# Shaping a minibinder against a Panacea domain

The target is a Panacea domain-containing protein from Hyphomicrobiales: MDKEKAVEALVYIAREFPRVGRFHASKILYFAERKHLREYGRPIVGDRYIAMENGPVPSFAYDVLRGTVVPDDRELVIGALRQNDRFRHPAYEAEREPDLDVFSATDIECLNWAIEHCRLKTFGAISDETHTHVAWDRARLNGPMSFDDFMDGADPDVVEDAEEFASYGVL

The starting design is a 75-residue minibinder: MVNFNQPIVLDGVKYTIKSITFGRDENGRAVLTIRLRDVETGEEKVERLASSDEEMVLDIAYSILDDEAFLKLLQ

Backbone model:
Amino acid sequence: MDKEKAVEALVYIAREFPRVGRFHASKILYFAERKHLREYGRPIVGDRYIAMENGPVPSFAYDVLRGTVVPDDRELVIGALRQNDRFRHPAYEAEREPDLDVFSATDIECLNWAIEHCRLKTFGAISDETHTHVAWDRARLNGPMSFDDFMDGADPDVVEDAEEFASYGVL
Amino acid sequence: MVNFNQPIVLDGVKYTIKSITFGRDENGRAVLTIRLRDVETGEEKVERLASSDEEMVLDIAYSILDDEAFLKLLQ
């Protein structure tokens, strides 16, 4: 996974969706990652997803949002987001512009789609939708999710490209 | 009267927000009603968001309204 890219994705989300909450930001990342894997055979960030009761949660990105990253990662998050607790639920705004050079055009396409997909949906509507996804359903509650399961039912040509990409990168 | 942040994009379509109202339905659920207008066609649509926990719909209003408009929505 790419921790710097995860932070830039959160900055991008908070710029496009000012005052986004933790739940929405987490699910936007999930939906974007899922769409990118299913359509392009590659992750955007490659975060570790946990199948929590209210849907998938990206482990590193969620630590960024909670301010609980390990000391070695603290410099990555300095000056990225401004947290506003006015409404009892943390809401975030971008403290700076995202570095768009870390993203491909397809990364941005999927992030924009996910923002639009989640923006006017309640917590419950988003949670219910994620519960229908194979990747959540196959994981143990509070256990790790598999990117192979994100791709369940995806176009076989995309699945083949993803397998070839992973094999090449291992050599 | 009510100030709105930015047009928003939904499913690739850009909308202006014409109004936001907050109320309750017959079952006491919190309801946020958002009237949208397609910037290019002028077609209007209404999004209704309901929850038994009012904070779940008010956080959406908080993301759309500036502070003055948000406080007025709560009055």

The site has two main parts. Target E116, R119, L120, T122 and F123 meet the binder's sheet and first helix, while target F17, R19, N84, R86, F87 and H89 meet its two helices and the loop between them. All structures are computed, and effects on binding are judged by a model's score for the interface, not by experiment. Each design adds substitutions to the running best, initially the starting sequence.

## Helix 2 and the binder's sheet

Design 1 makes the substitution F70W in helix 2, where the phenylalanine rests against target F87. It is inferior by the score, and the model cannot place it confidently. The larger indole may not fit where a phenyl ring does.

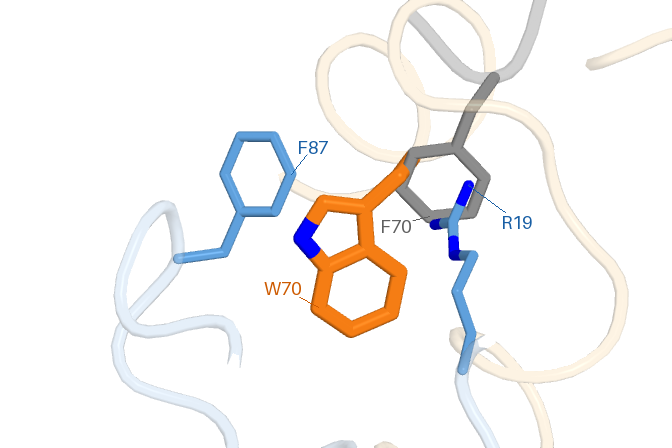
F70W beside target R19 and F87, with the old side chain in gray, the new one in orange and target residues in blue. These views use one predicted model apiece and draw its polar contacts as dashes; the text follows the consensus of the predictions, so the two can differ.

Design 2 introduces E47H at a strand 4 position that only grazes target L120. The score is essentially unchanged, so the starting design stays. H47 packs against that leucine and hydrogen-bonds to its backbone, but binder I60 loses target T122 and binder D67 loses its salt bridge to target R86. Gains and losses may cancel.

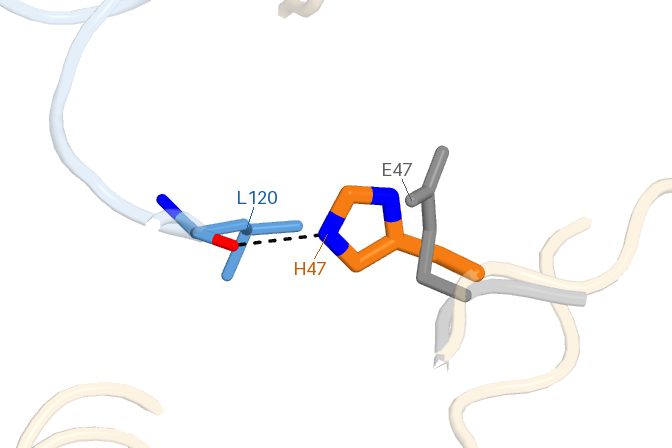
E47H beside target L120.

Design 3 combines I8R, V9Y, D11H and Y62L. Binder I8 lies against target R119 and L120, V9 packs on target E116, and D11 makes a backbone hydrogen bond to that glutamate. Binder Y62 touches target R19, N84, R86 and A91. The result is far inferior by the score, with no reliable pose. Disturbing both parts of the site may be too much, though no single substitution can be blamed.

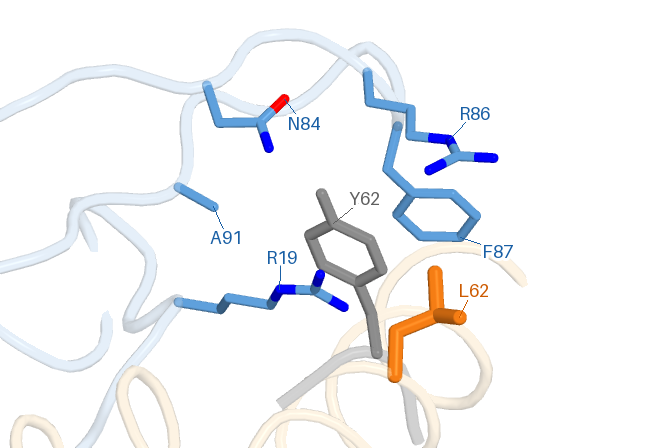
Y62L laid onto the earlier pose, among target R19, N84, R86, F87 and A91.

## Helix 1 and the surroundings of target L120

Design 4 carries E43K, M56E and S63M. Binder E43 has no lasting target contact, while in helix 1, M56 touches target F123 and S63 touches target F17. Superior by the score, this becomes the running best.

K43 stays clear of the target. E56 packs on target T122 and F123 and hydrogen-bonds to the backbone of G124, while M63 reaches target F17, R19, V20 and H24. Binder D59 also gains a salt bridge to target R88. Methionine's flexible chain plausibly fills space that serine leaves empty, but the three changes share the credit.

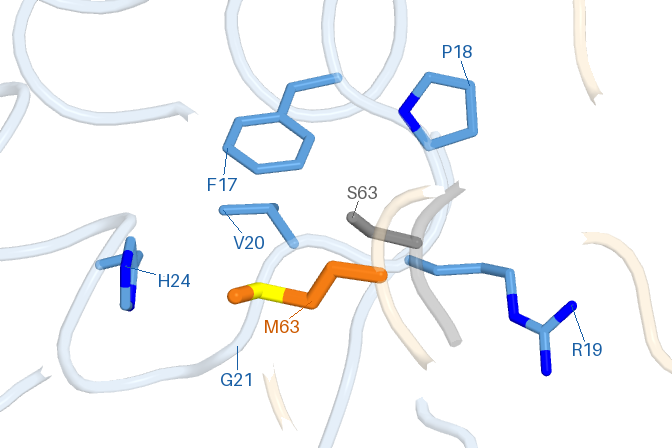
S63M among target F17, P18, R19, V20, G21 and H24.

Design 5 makes only I64T, replacing a helix 1 isoleucine that packs on target L120. The score rates it superior, and it is carried forward. Threonine hardly reaches the leucine, and binder Y62 loses its packing on target R86, so the contacts do not explain the gain. A smaller residue may relieve crowding.

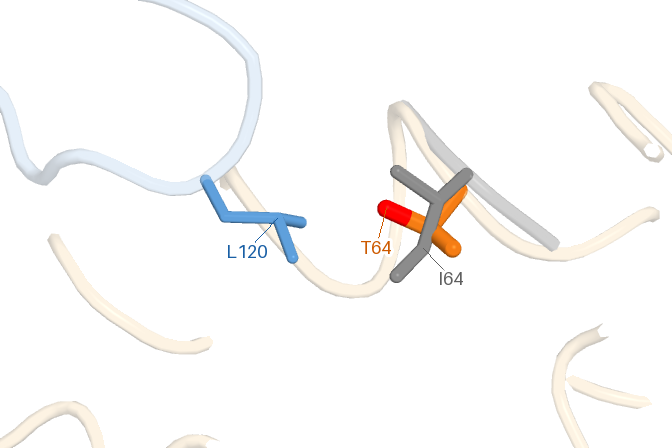
I64T beside target L120.

Design 6 brings together N5R, L10M, D11E and D67Y. Binder N5 has no steady partner, L10 packs on target R119 and L120, D11 bonds through its backbone to target E116, and D67 forms salt bridges with target R19 and R86. This combination is inferior by the score.

R5 hydrogen-bonds to the backbone of target P18 but brings positive charge close to target R19. M10 keeps only target L120, E11 scarcely meets target E116, and Y67 packs on target R86 without either salt bridge. Poorer charge pairing is one likely cost.

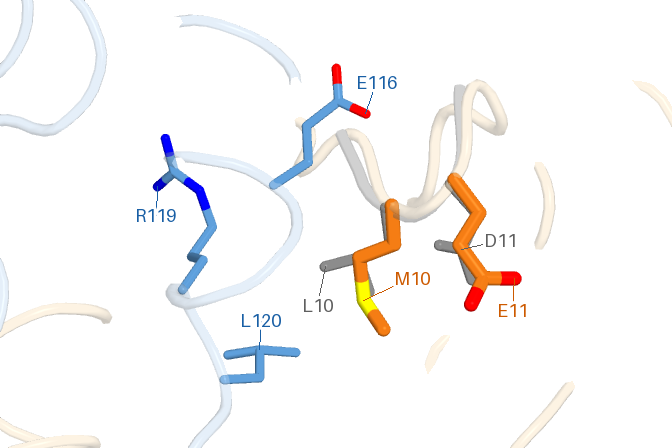
L10M and D11E near target E116, R119 and L120.

Design 7 tests E56S, shortening the glutamate that touches target T122, F123 and the G124 backbone. It ties, roughly, with the running best and is not kept. Serine makes only glancing contacts, while binder I60 picks up target L120. The glutamate's hydrogen bond therefore seems dispensable, and may not account for the gain in design 4.

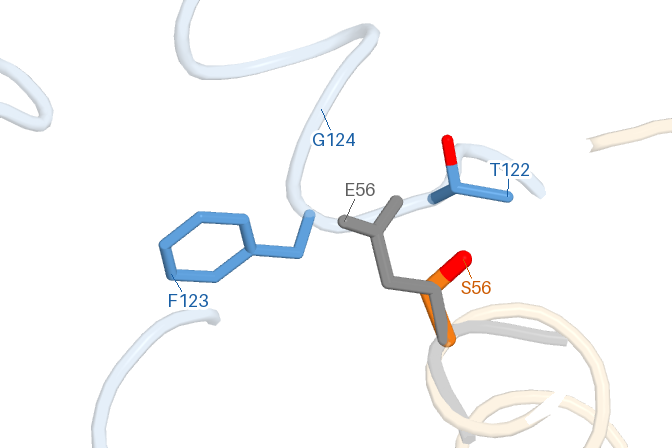
E56S near target T122, F123 and G124.

Design 8 combines L10I, D59S and T64L. Binder L10 packs on target R119 and L120, D59 at this stage only brushes target F87 and H89, and T64 brushes target L120. By the score, the design is inferior. I10 keeps both partners, S59 packs on target F87 and L64 packs on target L120, but binder I34 loses that leucine. Renewed bulk at 64 may be unfavorable, as design 5 suggests, although it is not isolated here.

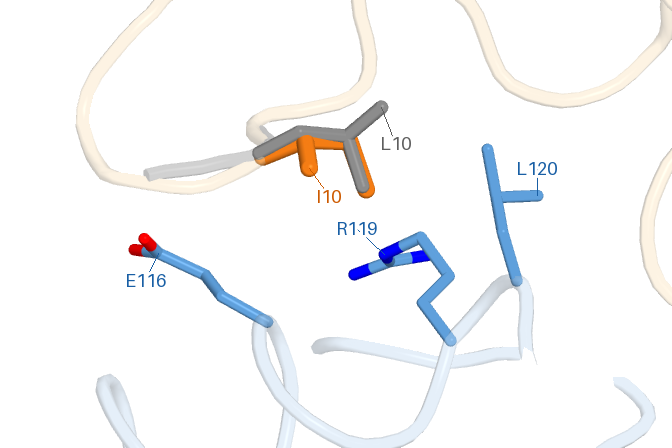
L10I near target E116, R119 and L120.

Design 9 pairs E47Y with L65Y. Binder E47 now rests on target L120, and L65, in the loop between the helices, makes a backbone hydrogen bond to target R19. The score is far inferior, and no dependable pose emerges. A backbone bond needs no particular side chain, but a bulky ring could distort the loop that presents it. The tyrosine at 47 could equally be responsible.

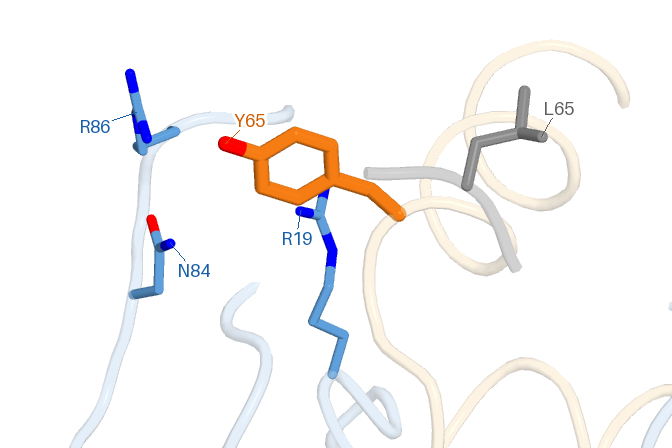
L65Y laid onto the earlier pose, near target R19, N84 and R86.

Design 10 introduces S52N, at a loop position without steady target contact, and D59E, where the aspartate skims target F87 and H89. It proves superior by the score and takes over as the running best. N52 remains unengaged, E59 packs on target F87, and binder F4 gains target R19. Glutamate's extra methylene may help it reach the ring, though a contribution from N52 cannot be excluded.

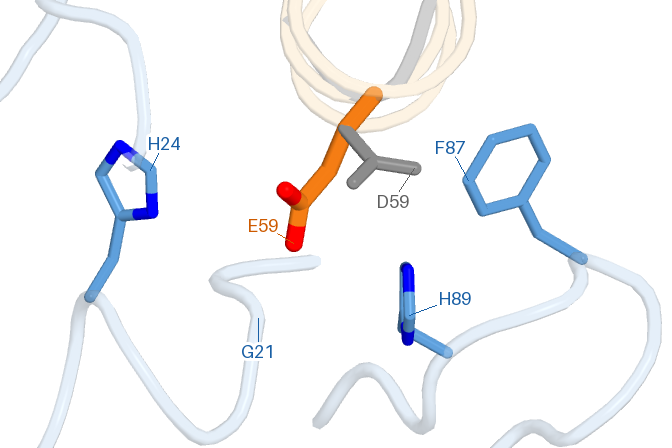
D59E among target G21, H24, F87 and H89.

Design 11 repeats E47H on this newer background, where the glutamate lightly touches target L120. The outcome is inferior by the score. Histidine again packs on that leucine and bonds to its backbone, but binder F4, L10 and E55 lose target R19, R119 and R88, respectively. The same local gain appears to carry different costs in different backgrounds.

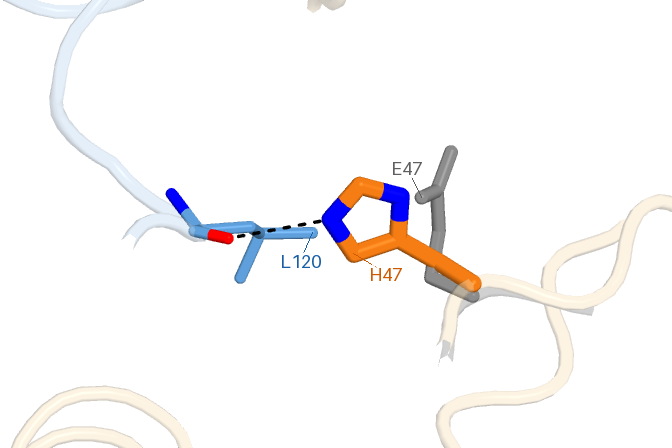
E47H beside target L120.

## Around target R19 and F87

Design 12 changes helix 2 with D67T and F70Y. The aspartate pairs with target R19 and R86, and the phenylalanine packs on target F87. It scores as far inferior, and the pose shifts. T67 touches target F87 but forms no salt bridges, Y70 makes only marginal contacts, and binder L58 and E59 both lose target F87. Removing the charge, enlarging the ring, or both may unseat this side of the binder.

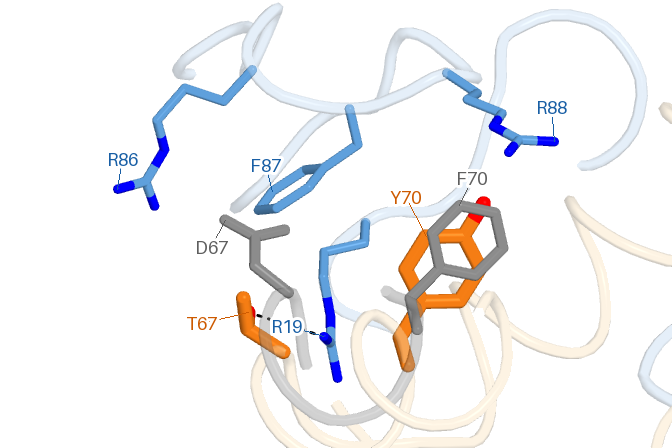
D67T and F70Y near target R19, R86, F87 and R88.

Design 13 makes D11W and E59D, altering the residue whose backbone bonds to target E116 and the glutamate lying on target F87. It falls far below the running best by the score. W11 preserves the backbone bond, but D59 only grazes target H89. Binder F4, I8 and L58 also lose target R19, L120 and F87, respectively. This fits a preference for glutamate over aspartate at 59, though the tryptophan may contribute.

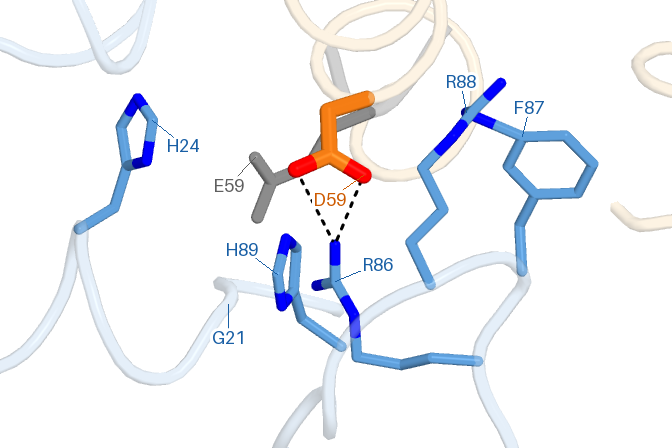
E59D near target H24, R86, F87, R88 and H89.

Design 14 carries V9K, I20M, E55N and I60V. Binder V9 packs on target E116, I20 has no steady target contact, E55 packs on target R88, and I60 on target T122. The design is superior by the score, and all four substitutions are retained.

Positions 9 and 55 keep their partners, and M20 stays out of contact. V60 touches both target L120 and T122, and binder L36 also reaches target L120. Valine may let the hydrophobic cluster close more snugly, and lysine may complement the target glutamate, although no salt bridge is seen. Neither effect is isolated.

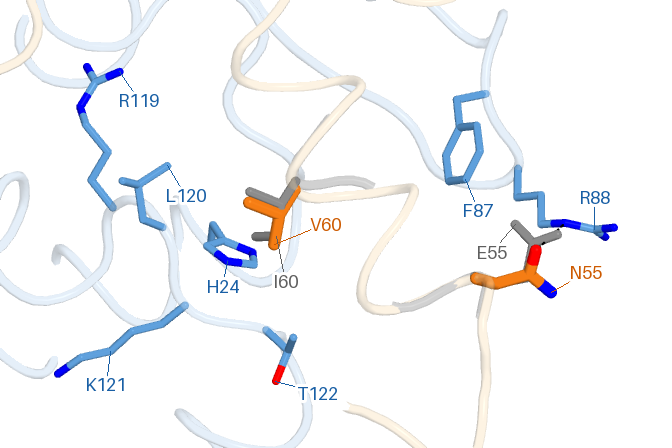
I60V and E55N near target F87, R88, L120 and T122.

Design 15 combines E56Q, Y62H and L65F. Binder E56 touches target T122 and the G124 backbone. Y62 hydrogen-bonds to target R19 and N84 and packs on R19 and F87, while the L65 backbone also bonds to target R19. The result is far inferior by the score, and its placement is uncertain. As in design 9, a ring at 65 is a suspect, but it again has company.

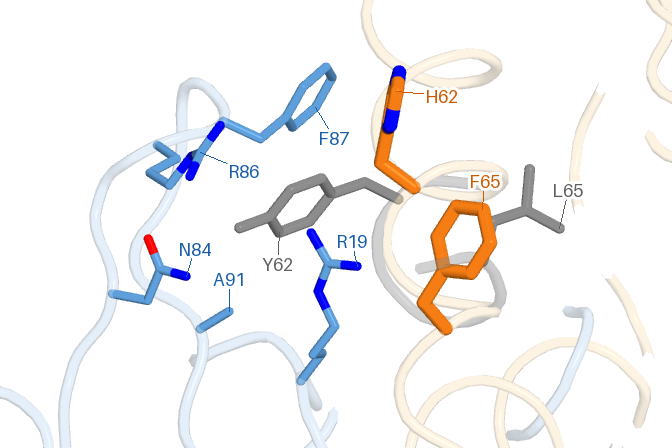
Y62H and L65F laid onto the earlier pose, near target R19, N84, R86, F87 and A91.

Design 16 changes that same tyrosine, with its contacts to target R19, N84 and F87, through Y62Q alone. The score is about level, and Y62 stays. Glutamine keeps the backbone bond to target R19, packs on target F87 and H89, and hydrogen-bonds to the H89 backbone. These new contacts may offset the lost ones, so an aromatic ring seems unnecessary here.

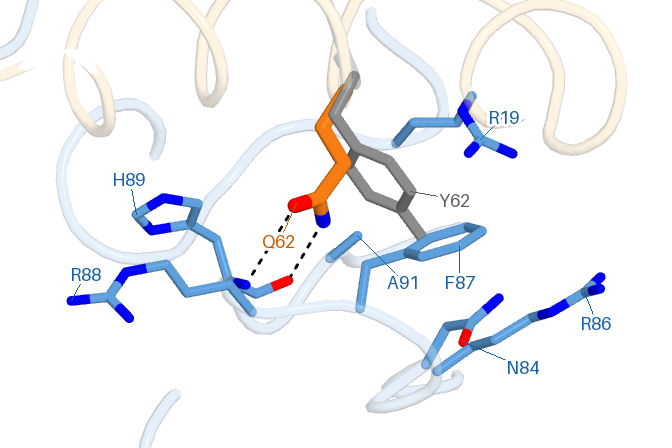
Y62Q among target R19, N84, R86, F87 and H89.

Design 17 makes D66T at a loop residue that just brushes target R19. The score hardly moves, and the substitution is not adopted. Threonine's contact is equally faint, suggesting that this charge matters little despite the nearby arginine.

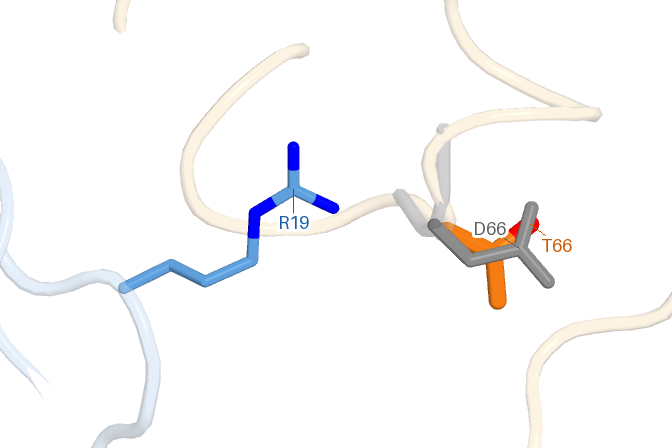
D66T beside target R19.

Design 18 places A50I on strand 4, where alanine has no steady target contact. It is equivalent by the score and is not retained. Isoleucine finds no partner either, which probably explains the lack of effect.

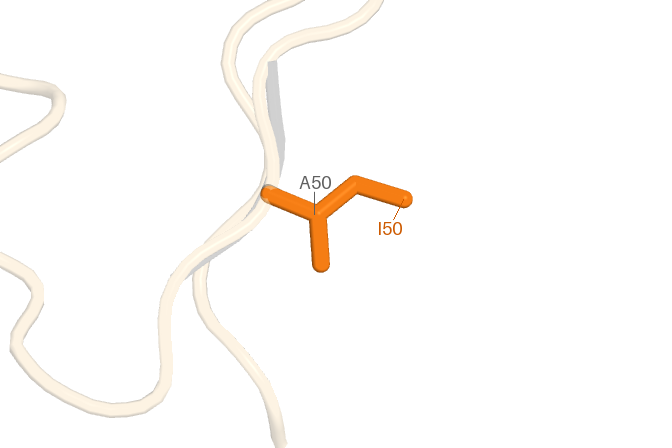
A50I, with no target residue close enough to be drawn.

## The interface as a whole

Design 14 is the best overall, far superior to the start by the score and with a confidently predicted interface. It carries V9K, I20M, E43K, S52N, E55N, M56E, D59E, I60V, S63M and I64T.

Its sequence is: MVNFNQPIKLDGVKYTIKSMTFGRDENGRAVLTIRLRDVETGKEKVERLASNDENEVLEVAYMTLDDEAFLKLLQ

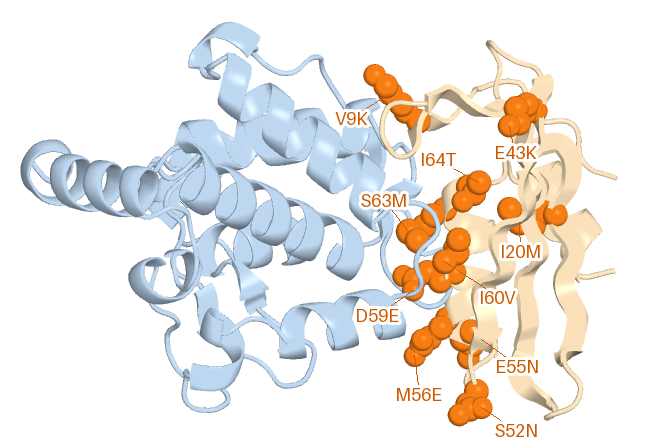
The final complex, with the target in pale blue, the binder in pale orange and side chains that differ from the start as orange spheres.

The predictions favor an aliphatic cluster around target L120, built from binder I8, L10, I34, L36, L49 and V60, with threonine preferred to isoleucine at 64. Beside it, the backbone of binder residues 11 and 12 holds target E116. Across the site, they favor a long, flexible M63 against target F17, R19, V20 and H24, and binder L58, E59 and F70 around target F87. Target R19 takes backbone hydrogen bonds from binder positions 62 and 65 and shares the acidic D67 with target R86.

Binder position 62 accepts tyrosine or glutamine, both able to pack and hydrogen-bond, while 50, 56 and 66 tolerate the single changes tried. The predictions argue against tryptophan at 70 and find no benefit in histidine at 47. Less certainly, because these changes came in groups, they discourage rings at 65, aspartate at 59 and loss of the negative charge at 67.